Client: The target is a bacterial DUF2019 domain-containing protein: MTIDEIKIAYRMHATAHGKATMTGDYKAANRSHDELVALVPVMRSFGEAGTAALRELTEDADEAVVCWSATHLLASDEGKALGALEPLARKPGPIGFNAKMVIQQWKKGELPLP
The starting antibody Fv is: VH: DVQLQESGPGLVKPSQSLSLTCSVTGYPITFFFSWNWIRQFPGNKLEWMGYINFYGDTQYNPSLKNRVSITRDTSKNQFFLKLNSVTAEDTARYYCTRESGKNAYWGQGTLVTVSA VL: DIVMTQSQKFMSTSVGDRVSITCKASQNIDKEVAWYQQKPGQSPKLLIYSATNRHTGVPDRFTGSGSGTDFTLTINNMKSEDLADYFCQQDLENPDTFGAGTKLELK

Predicted complex (target, then binder):
């Protein structure tokens, strides 16, 4: 896959995760989660191009895309990642809760990342 | 590194409640997955009972509605099964699992016998 | 509820054989099927998810196939350690439902 194809797939699965989460379809959300996590090693194999792709995704209009890409960006660019996560974490609902948990687990050194 | 372990009483009297604990190590129960209870009857039939997800929302098998509840204690990284008004037909091996579109992580299971 | 039917409760087989275990869903479930192996005294072990994908560590002699309503788990070059119960499961919609299982036995 090219980096552009990976970005498209990543956005698609993150958007699907967000929709499933907001409607309470956690089985579908968990499937989308697995697809996203599988893309992270592939993105990482592109080196800086993969990191740049994650940075771009943190500026997406879809909050689920922002939450996921910022989560996966934490180890490579903590400042950018936290800057994207903190506004989300203040929002009510499941995406805000996810962002809050990501920040909490990251600060404790306990966040599981692919 | 993810490990799940069931615990609770092995013997419960009819009409009482069955209560089980799943202790999870190596992964926070608040991070992105659903946490299931699945039971296996004598004769090997498997039945999904329900889940509590990373956000704390629950879903239950309709065949068990009004008898089953699943709760959690995030400070201990544990989730719990309560099944009310049990009968001998609830005798089974009870498993907890982590679901991520597939059940790749299972506890070893705990046998619960419902007998007078 | 989606009913998962494993029509063969027992299958007699020999080491080295190719064995096919079938599972039929009561409605179209696309590829949302998992297969599990269970040996006596053990928890079920995931073999195949999404109808065809082998879980990590599963030998390549295990293959899954099918889509829609008809699914097959195939064991090529059957080994003595493959004698077990095998279950299919749909996870398209709640409640998750399992087949009744197929036990592989030696001839």
């Amino acid at each position: 896959m090219t980096i552009d194809e990976i970005k498209i797939a990543y956005r698609m699965h993150a958007t699907a995760h967000g929709k499933a989460t907001m409607t309470g379809d956690y089985k579908a959300a968990n499937r989308s989660h697995d697809e996203l996590v599988a893309l992270v090693p592939v993105m990482r194999s592109f080196g800086e191009a993969g990191t740049a792709a994650l940075r771009e995704l943190t500026e997406d209009a879809d909050e689920a895309v922002v939450c996921w890409s910022a989560t996966h960006l934490l180890a490579s660019d903590e400042g950018k990642a936290l800057g994207a996560l903190e506004p989300l974490a203040r929002k009510p609902g499941p995406i805000g809760f996810n962002a809050k948990m990501v920040i909490q687990q990251w600060k404790k050194g306990e966040l599981p990342l692919p | 590194d993810v490990q799940l372990q069931e615990s609770g009483p092995g013997l419960v009297k009819p009409s009482q409640s069955l209560s089980l604990t799943c202790s999870v190590t190596g992964y926070p129960i608040t991070f992105f997955f659903s946490w299931n209870w699945i039971r296996q009857f004598p004769g090997n039939k498997l039945e999904w009972m329900g889940y509590i997800n990373f956000y704390g929302d629950t879903q239950y098998n309709p065949s068990l509605k009004n008898r089953v509840s699943i709760t959690r204690d995030t400070s201990k990284n544990q989730f719990f099964l309560k099944l009310n008004s049990v009968t001998a037909e609830d005798t089974a091996r009870y498993y907890c699992t982590r679901e991520s579109g597939k059940n790749a992580y299972w506890g070893q299971g705990t046998l619960v016998t419902v007998s007078a | 509820d989606i009913v998962m039917t494993q029509s063969q409760k027992f299958m007699s087989t020999s080491v080295g054989d190719r064995v096919s275990i079938t599972c039929k869903a009561s409605q179209n479930i696309d590829k949302e099927v998992a297969w599990y192996q269970q040996k006596p005294g053990q928890s079920p072990k995931l073999l195949i998810y999404s109808a065809t994908n082998r879980h990590t560590g599963v030998p390549d002699r295990f293959t899954g196939s099918g889509s829609g309503t008809d699914f097959t788990l195939t064991i090529n070059n059957m080994k003595s350690e493959d004698l077990a119960d095998y279950f299919c499961q749909q996870d398209l919609e709640n409640p998750d439902t399992f087949g009744a299982g197929t036990k592989l036995e030696l001839k």

Consultant: Every structure and effect described here comes from a prediction model, and real binding may differ.

Client: Numbering each chain sequentially, with H: for heavy and L: for light, what does L:L92Y do?

Consultant: It underperforms the starting design in silico. Neither version has a reliably predicted pose, so contacts cannot explain this CDR-L3 swap. The start remains the template.

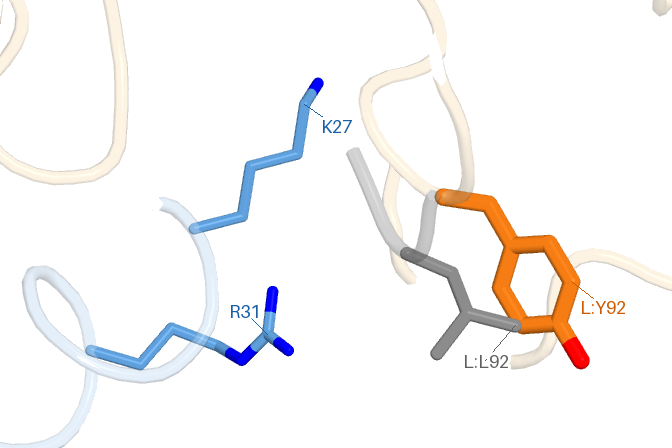
L:L92Y with target K27 and R31, showing the old side chain in gray, the new in orange and the target in blue. The close-ups each come from a single predicted structure, whose polar contacts are dashed; the text counts only contacts that most of the models share.

Client: What about H:F54L/H:S100D/L:E32H?

Consultant: This step also underperforms in silico and is dropped. The swaps span CDR-H2, CDR-H3 and CDR-L1, but the placement on the target is still too uncertain to interpret.

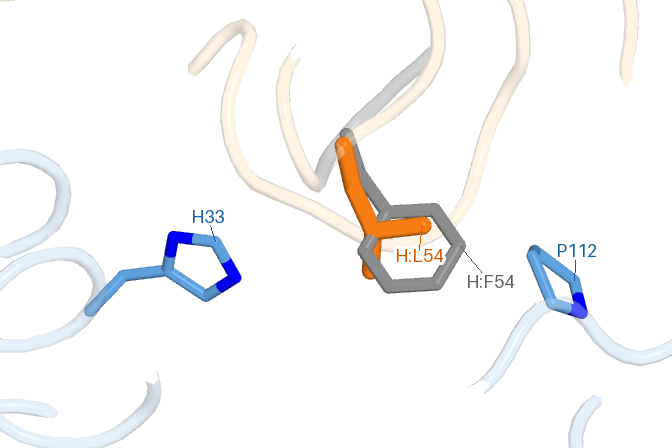
H:F54L with target H33 and P112, the old binder superposed on the new pose.

Client: And H:P28L/H:F31L/H:S34Y, in CDR-H1?

Consultant: It outperforms the start by a wide margin in silico and becomes the template. A credible pose emerges: H:L28 rests against target Q105, and H:L31 against the nonpolar M101, V102 and P112. H:Y34 lies against target G24, Y26 and A29, with a hydrogen bond to the T21 backbone and another from its own backbone to N30. The credit belongs to the swaps jointly.

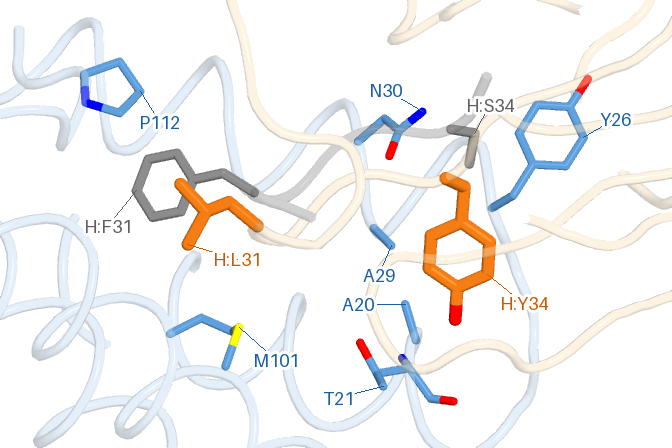
H:F31L/H:S34Y with target T21, Y26, A29, N30, M101 and P112.

Client: What happens with H:F33T?

Consultant: In silico it greatly outperforms the template and is kept. Phenylalanine touches target N30 and H33; threonine touches only the histidine. Meanwhile H:Y27 reaches that histidine, H:R98 forms a salt bridge with target D34, and the H:S100 backbone bonds to target R31. The smaller side chain probably lets its neighbours settle against this helix.

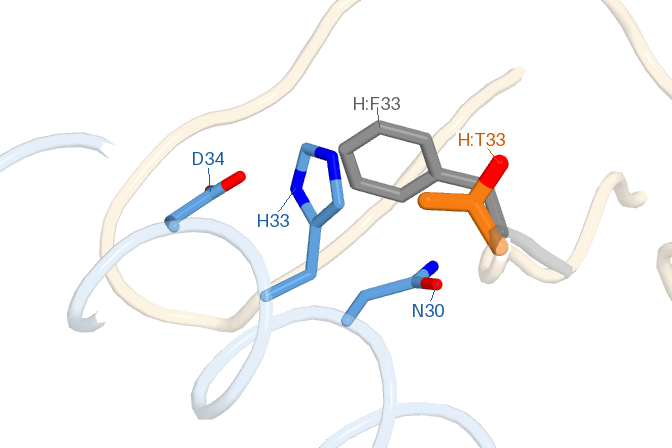
H:F33T with target N30, H33 and D34.

Client: How does L:D96I fare?

Consultant: It roughly ties in silico, so the template stands. In CDR-L3, aspartate hydrogen-bonds to target Y26 and pairs with K27. Isoleucine retains only the packing on Y26, suggesting that those polar links are dispensable or offset by nonpolar contact.

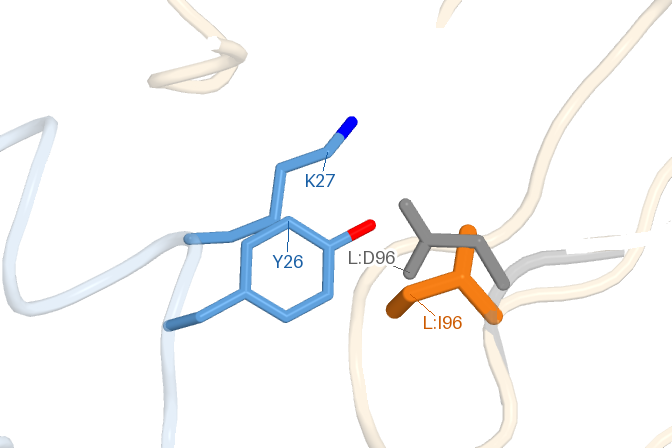
L:D96I with target Y26 and K27.

Client: What of H:Y27R/H:T30A?

Consultant: The pair underperforms badly in silico and is discarded. H:Y27 hydrogen-bonds to target H33 and packs against it and P112, whereas arginine merely grazes V37 and the chain's end. Alanine gives up the contacts of H:T30 with target F97 and M101. Either loss could loosen CDR-H1.

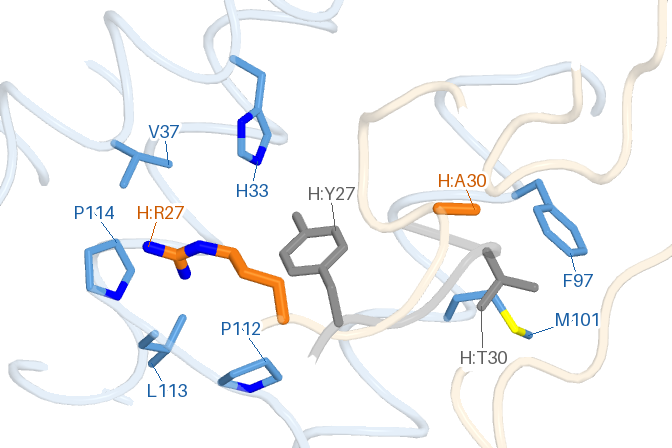
H:Y27R/H:T30A with target H33, V37, F97, M101 and P112.

Client: And H:R98Y/H:E99L, in CDR-H3?

Consultant: This outperforms the template in silico, and both swaps carry forward. Tyrosine replaces the salt bridge to target D34 with packing on N30 and D34, plus hydrogen bonds to H33, D34 and the N30 backbone. Leucine keeps glutamate's contact with target K27 and its backbone bond to N30. The tyrosine's broader fit is a plausible cause, though the pair is not separated.

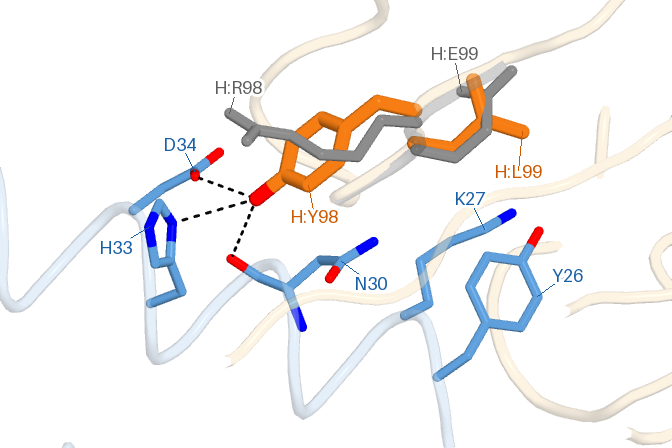
H:R98Y/H:E99L with target K27, N30, H33 and D34.

Client: What does H:S100R do?

Consultant: It underperforms in silico, so serine stays. Serine touches target N30 and hydrogen-bonds to D34; arginine adds contact with R31 and a salt bridge to D34. However, H:Y27 loses its bond to target H33 and its contact with P112, and H:L31 leaves L111. The longer side chain may unsettle CDR-H1.

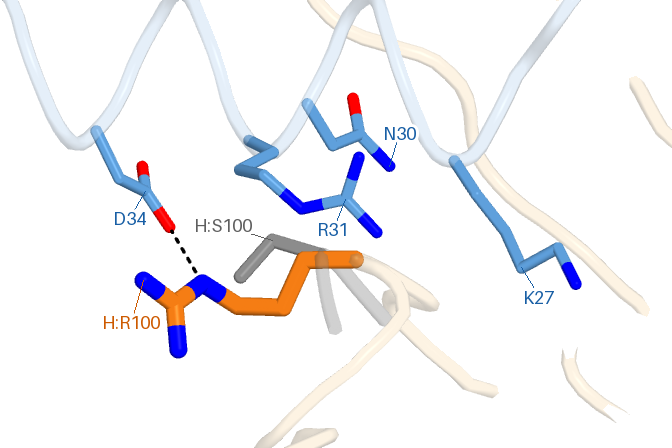
H:S100R with target N30, R31 and D34.

Client: How about H:Y34G/H:Y98R?

Consultant: The combination underperforms in silico and is not kept. Glycine preserves the backbone bond to target N30 but has no ring to cover Y26 and A29. Arginine restores the D34 salt bridge and still bonds to target H33, yet loses the bond to the N30 backbone. Either missing tyrosine could matter.

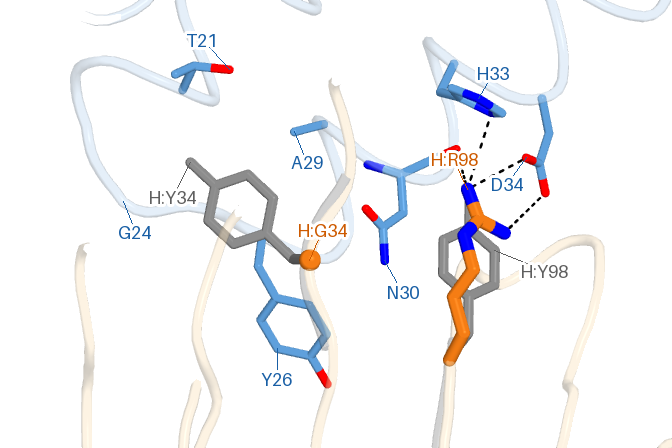
H:Y34G/H:Y98R with target Y26, A29, N30, H33 and D34.

Client: And H:L31F/H:Y98R?

Consultant: Here too the design underperforms in silico, leaving the template unchanged. Phenylalanine keeps leucine's contacts with target M101, V102 and L111 but trades P112 for Q105. Arginine again pairs with D34 and lacks tyrosine's hold on N30. Both steps restoring H:R98 fall short, which hints that tyrosine fits better, although neither isolates it.

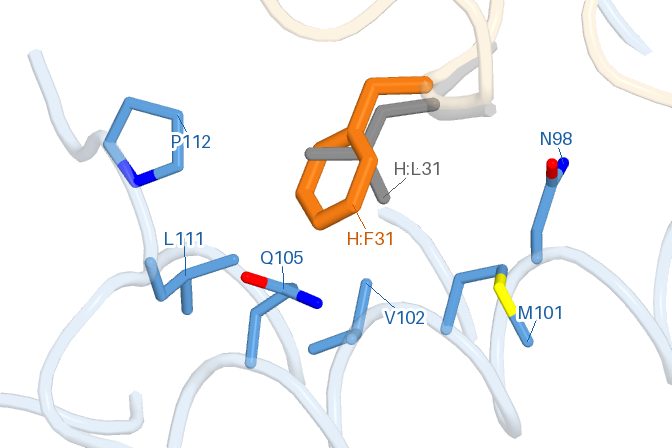
H:L31F with target M101, V102, Q105, L111 and P112.

Client: What comes of H:Y98E/H:K102A?

Consultant: It underperforms severely in silico and is dropped. Neither new residue keeps a stable contact, so tyrosine's network disappears along with lysine's packing on target R31 and salt bridge to E35. The pose moves, and H:L31 leaves target M101 and V102. Glutamate may also be repelled by target D34.

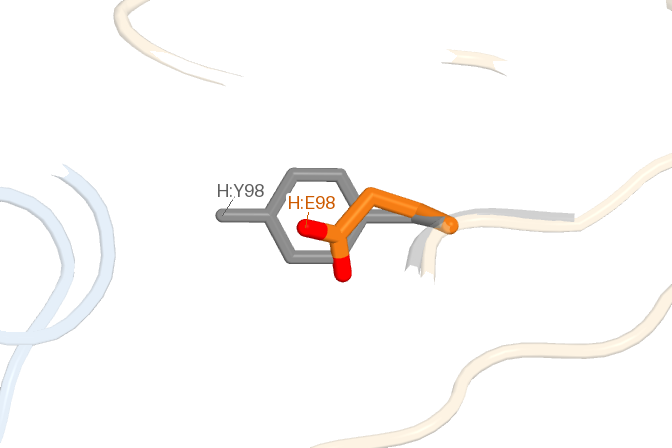
H:Y98E, with the old binder superposed on the new pose and no target residue near enough to draw.

Client: What about H:Y27F/H:T33I/H:N103Y?

Consultant: In silico it underperforms by a large margin, and the template holds. Phenylalanine and isoleucine both still touch target H33, but the former loses tyrosine's hydrogen bond there and its contact with P112. H:Y103 leans on target D34 where asparagine hydrogen-bonds to it. The lost polar bonds or the added bulk may be responsible.

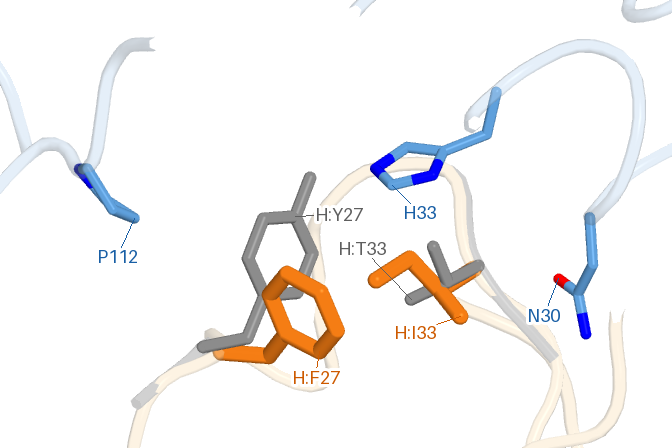
H:Y27F/H:T33I with target N30, H33 and P112.

Client: And H:F32Y/H:S100L/H:K102G?

Consultant: These swaps heavily underperform in silico and are set aside. H:F32 nestles among target H17, C67, W68, T71, N98 and V102, and tyrosine keeps all but T71. Leucine loses serine's bond to target D34, while glycine gives up lysine's contacts with R31 and E35. The weakened CDR-H3 grip is a likely contributor, though the added hydroxyl may also count.

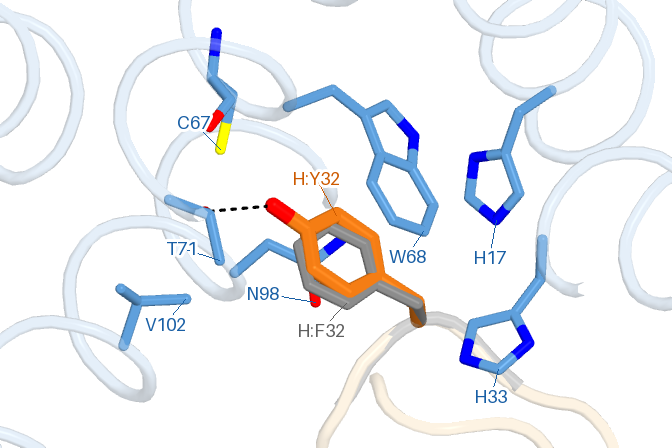
H:F32Y with target H17, C67, W68, T71, N98 and V102.

Client: How does H:Y55M compare?

Consultant: It comes out about level in silico, so tyrosine stays. In CDR-H2, methionine keeps contact with target P94 and F97 while losing G93, and H:F54 now reaches F97. This patch seems to accept either an aromatic or a flexible nonpolar side chain.

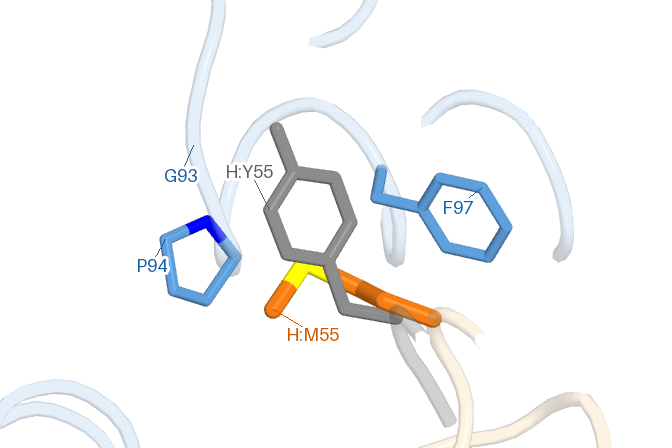
H:Y55M with target G93, P94 and F97.

Client: What does L:N94S do?

Consultant: Performance in silico is essentially unchanged, and the template stays. Asparagine bonds to the target G24 backbone and packs on Y26, whereas serine only brushes Y26. These CDR-L3 contacts appear to contribute little.

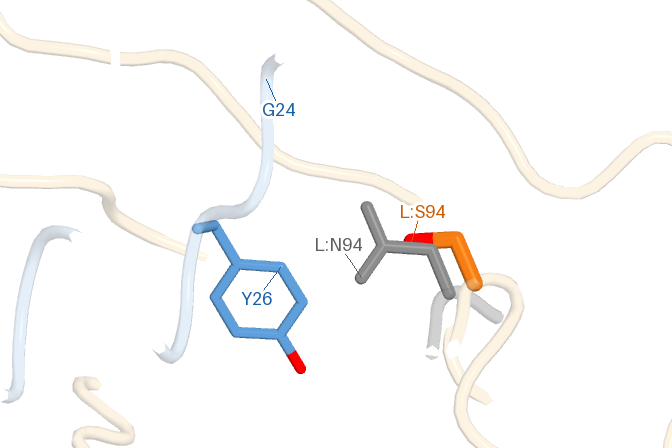
L:N94S with target G24 and Y26.

Client: Which design is best overall?

Consultant: The one carrying H:P28L/H:F31L/H:F33T/H:S34Y/H:R98Y/H:E99L, which far outperforms the start in silico and has a confidently predicted interface: VH: DVQLQESGPGLVKPSQSLSLTCSVTGYLITLFTYWNWIRQFPGNKLEWMGYINFYGDTQYNPSLKNRVSITRDTSKNQFFLKLNSVTAEDTARYYCTYLSGKNAYWGQGTLVTVSA VL: DIVMTQSQKFMSTSVGDRVSITCKASQNIDKEVAWYQQKPGQSPKLLIYSATNRHTGVPDRFTGSGSGTDFTLTINNMKSEDLADYFCQQDLENPDTFGAGTKLELK

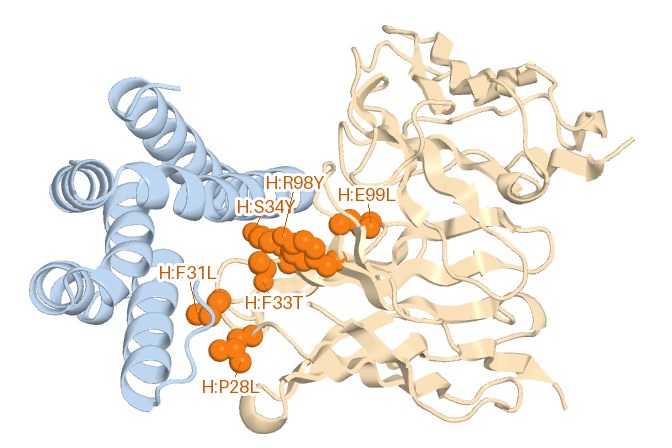
The final complex, target in pale blue and binder in pale orange, with side chains that differ from the start as orange spheres.

Client: What does this target want from a binder?

Consultant: The predictions favor an interface carried by CDR-H1 and CDR-H3. Nonpolar H:L28, H:L31 and H:F32 cover the target surface running from W68 through V102 to P112, with H:Y34 against Y26 and a compact threonine at H:33. The target's polar stretch from N30 to E35 suits hydrogen-bonding side chains at H:Y27, H:Y98, H:S100 and H:N103, plus the positive H:K102. Most of these preferences are inferred from grouped swaps.

The predictions disfavor phenylalanine at H:33, arginine at H:100, and combinations that put acid at H:98 or strip the polar contacts with target H33, D34 and E35. H:55, L:94 and L:96 look more tolerant, and an extra salt bridge does not by itself promise stronger predicted binding.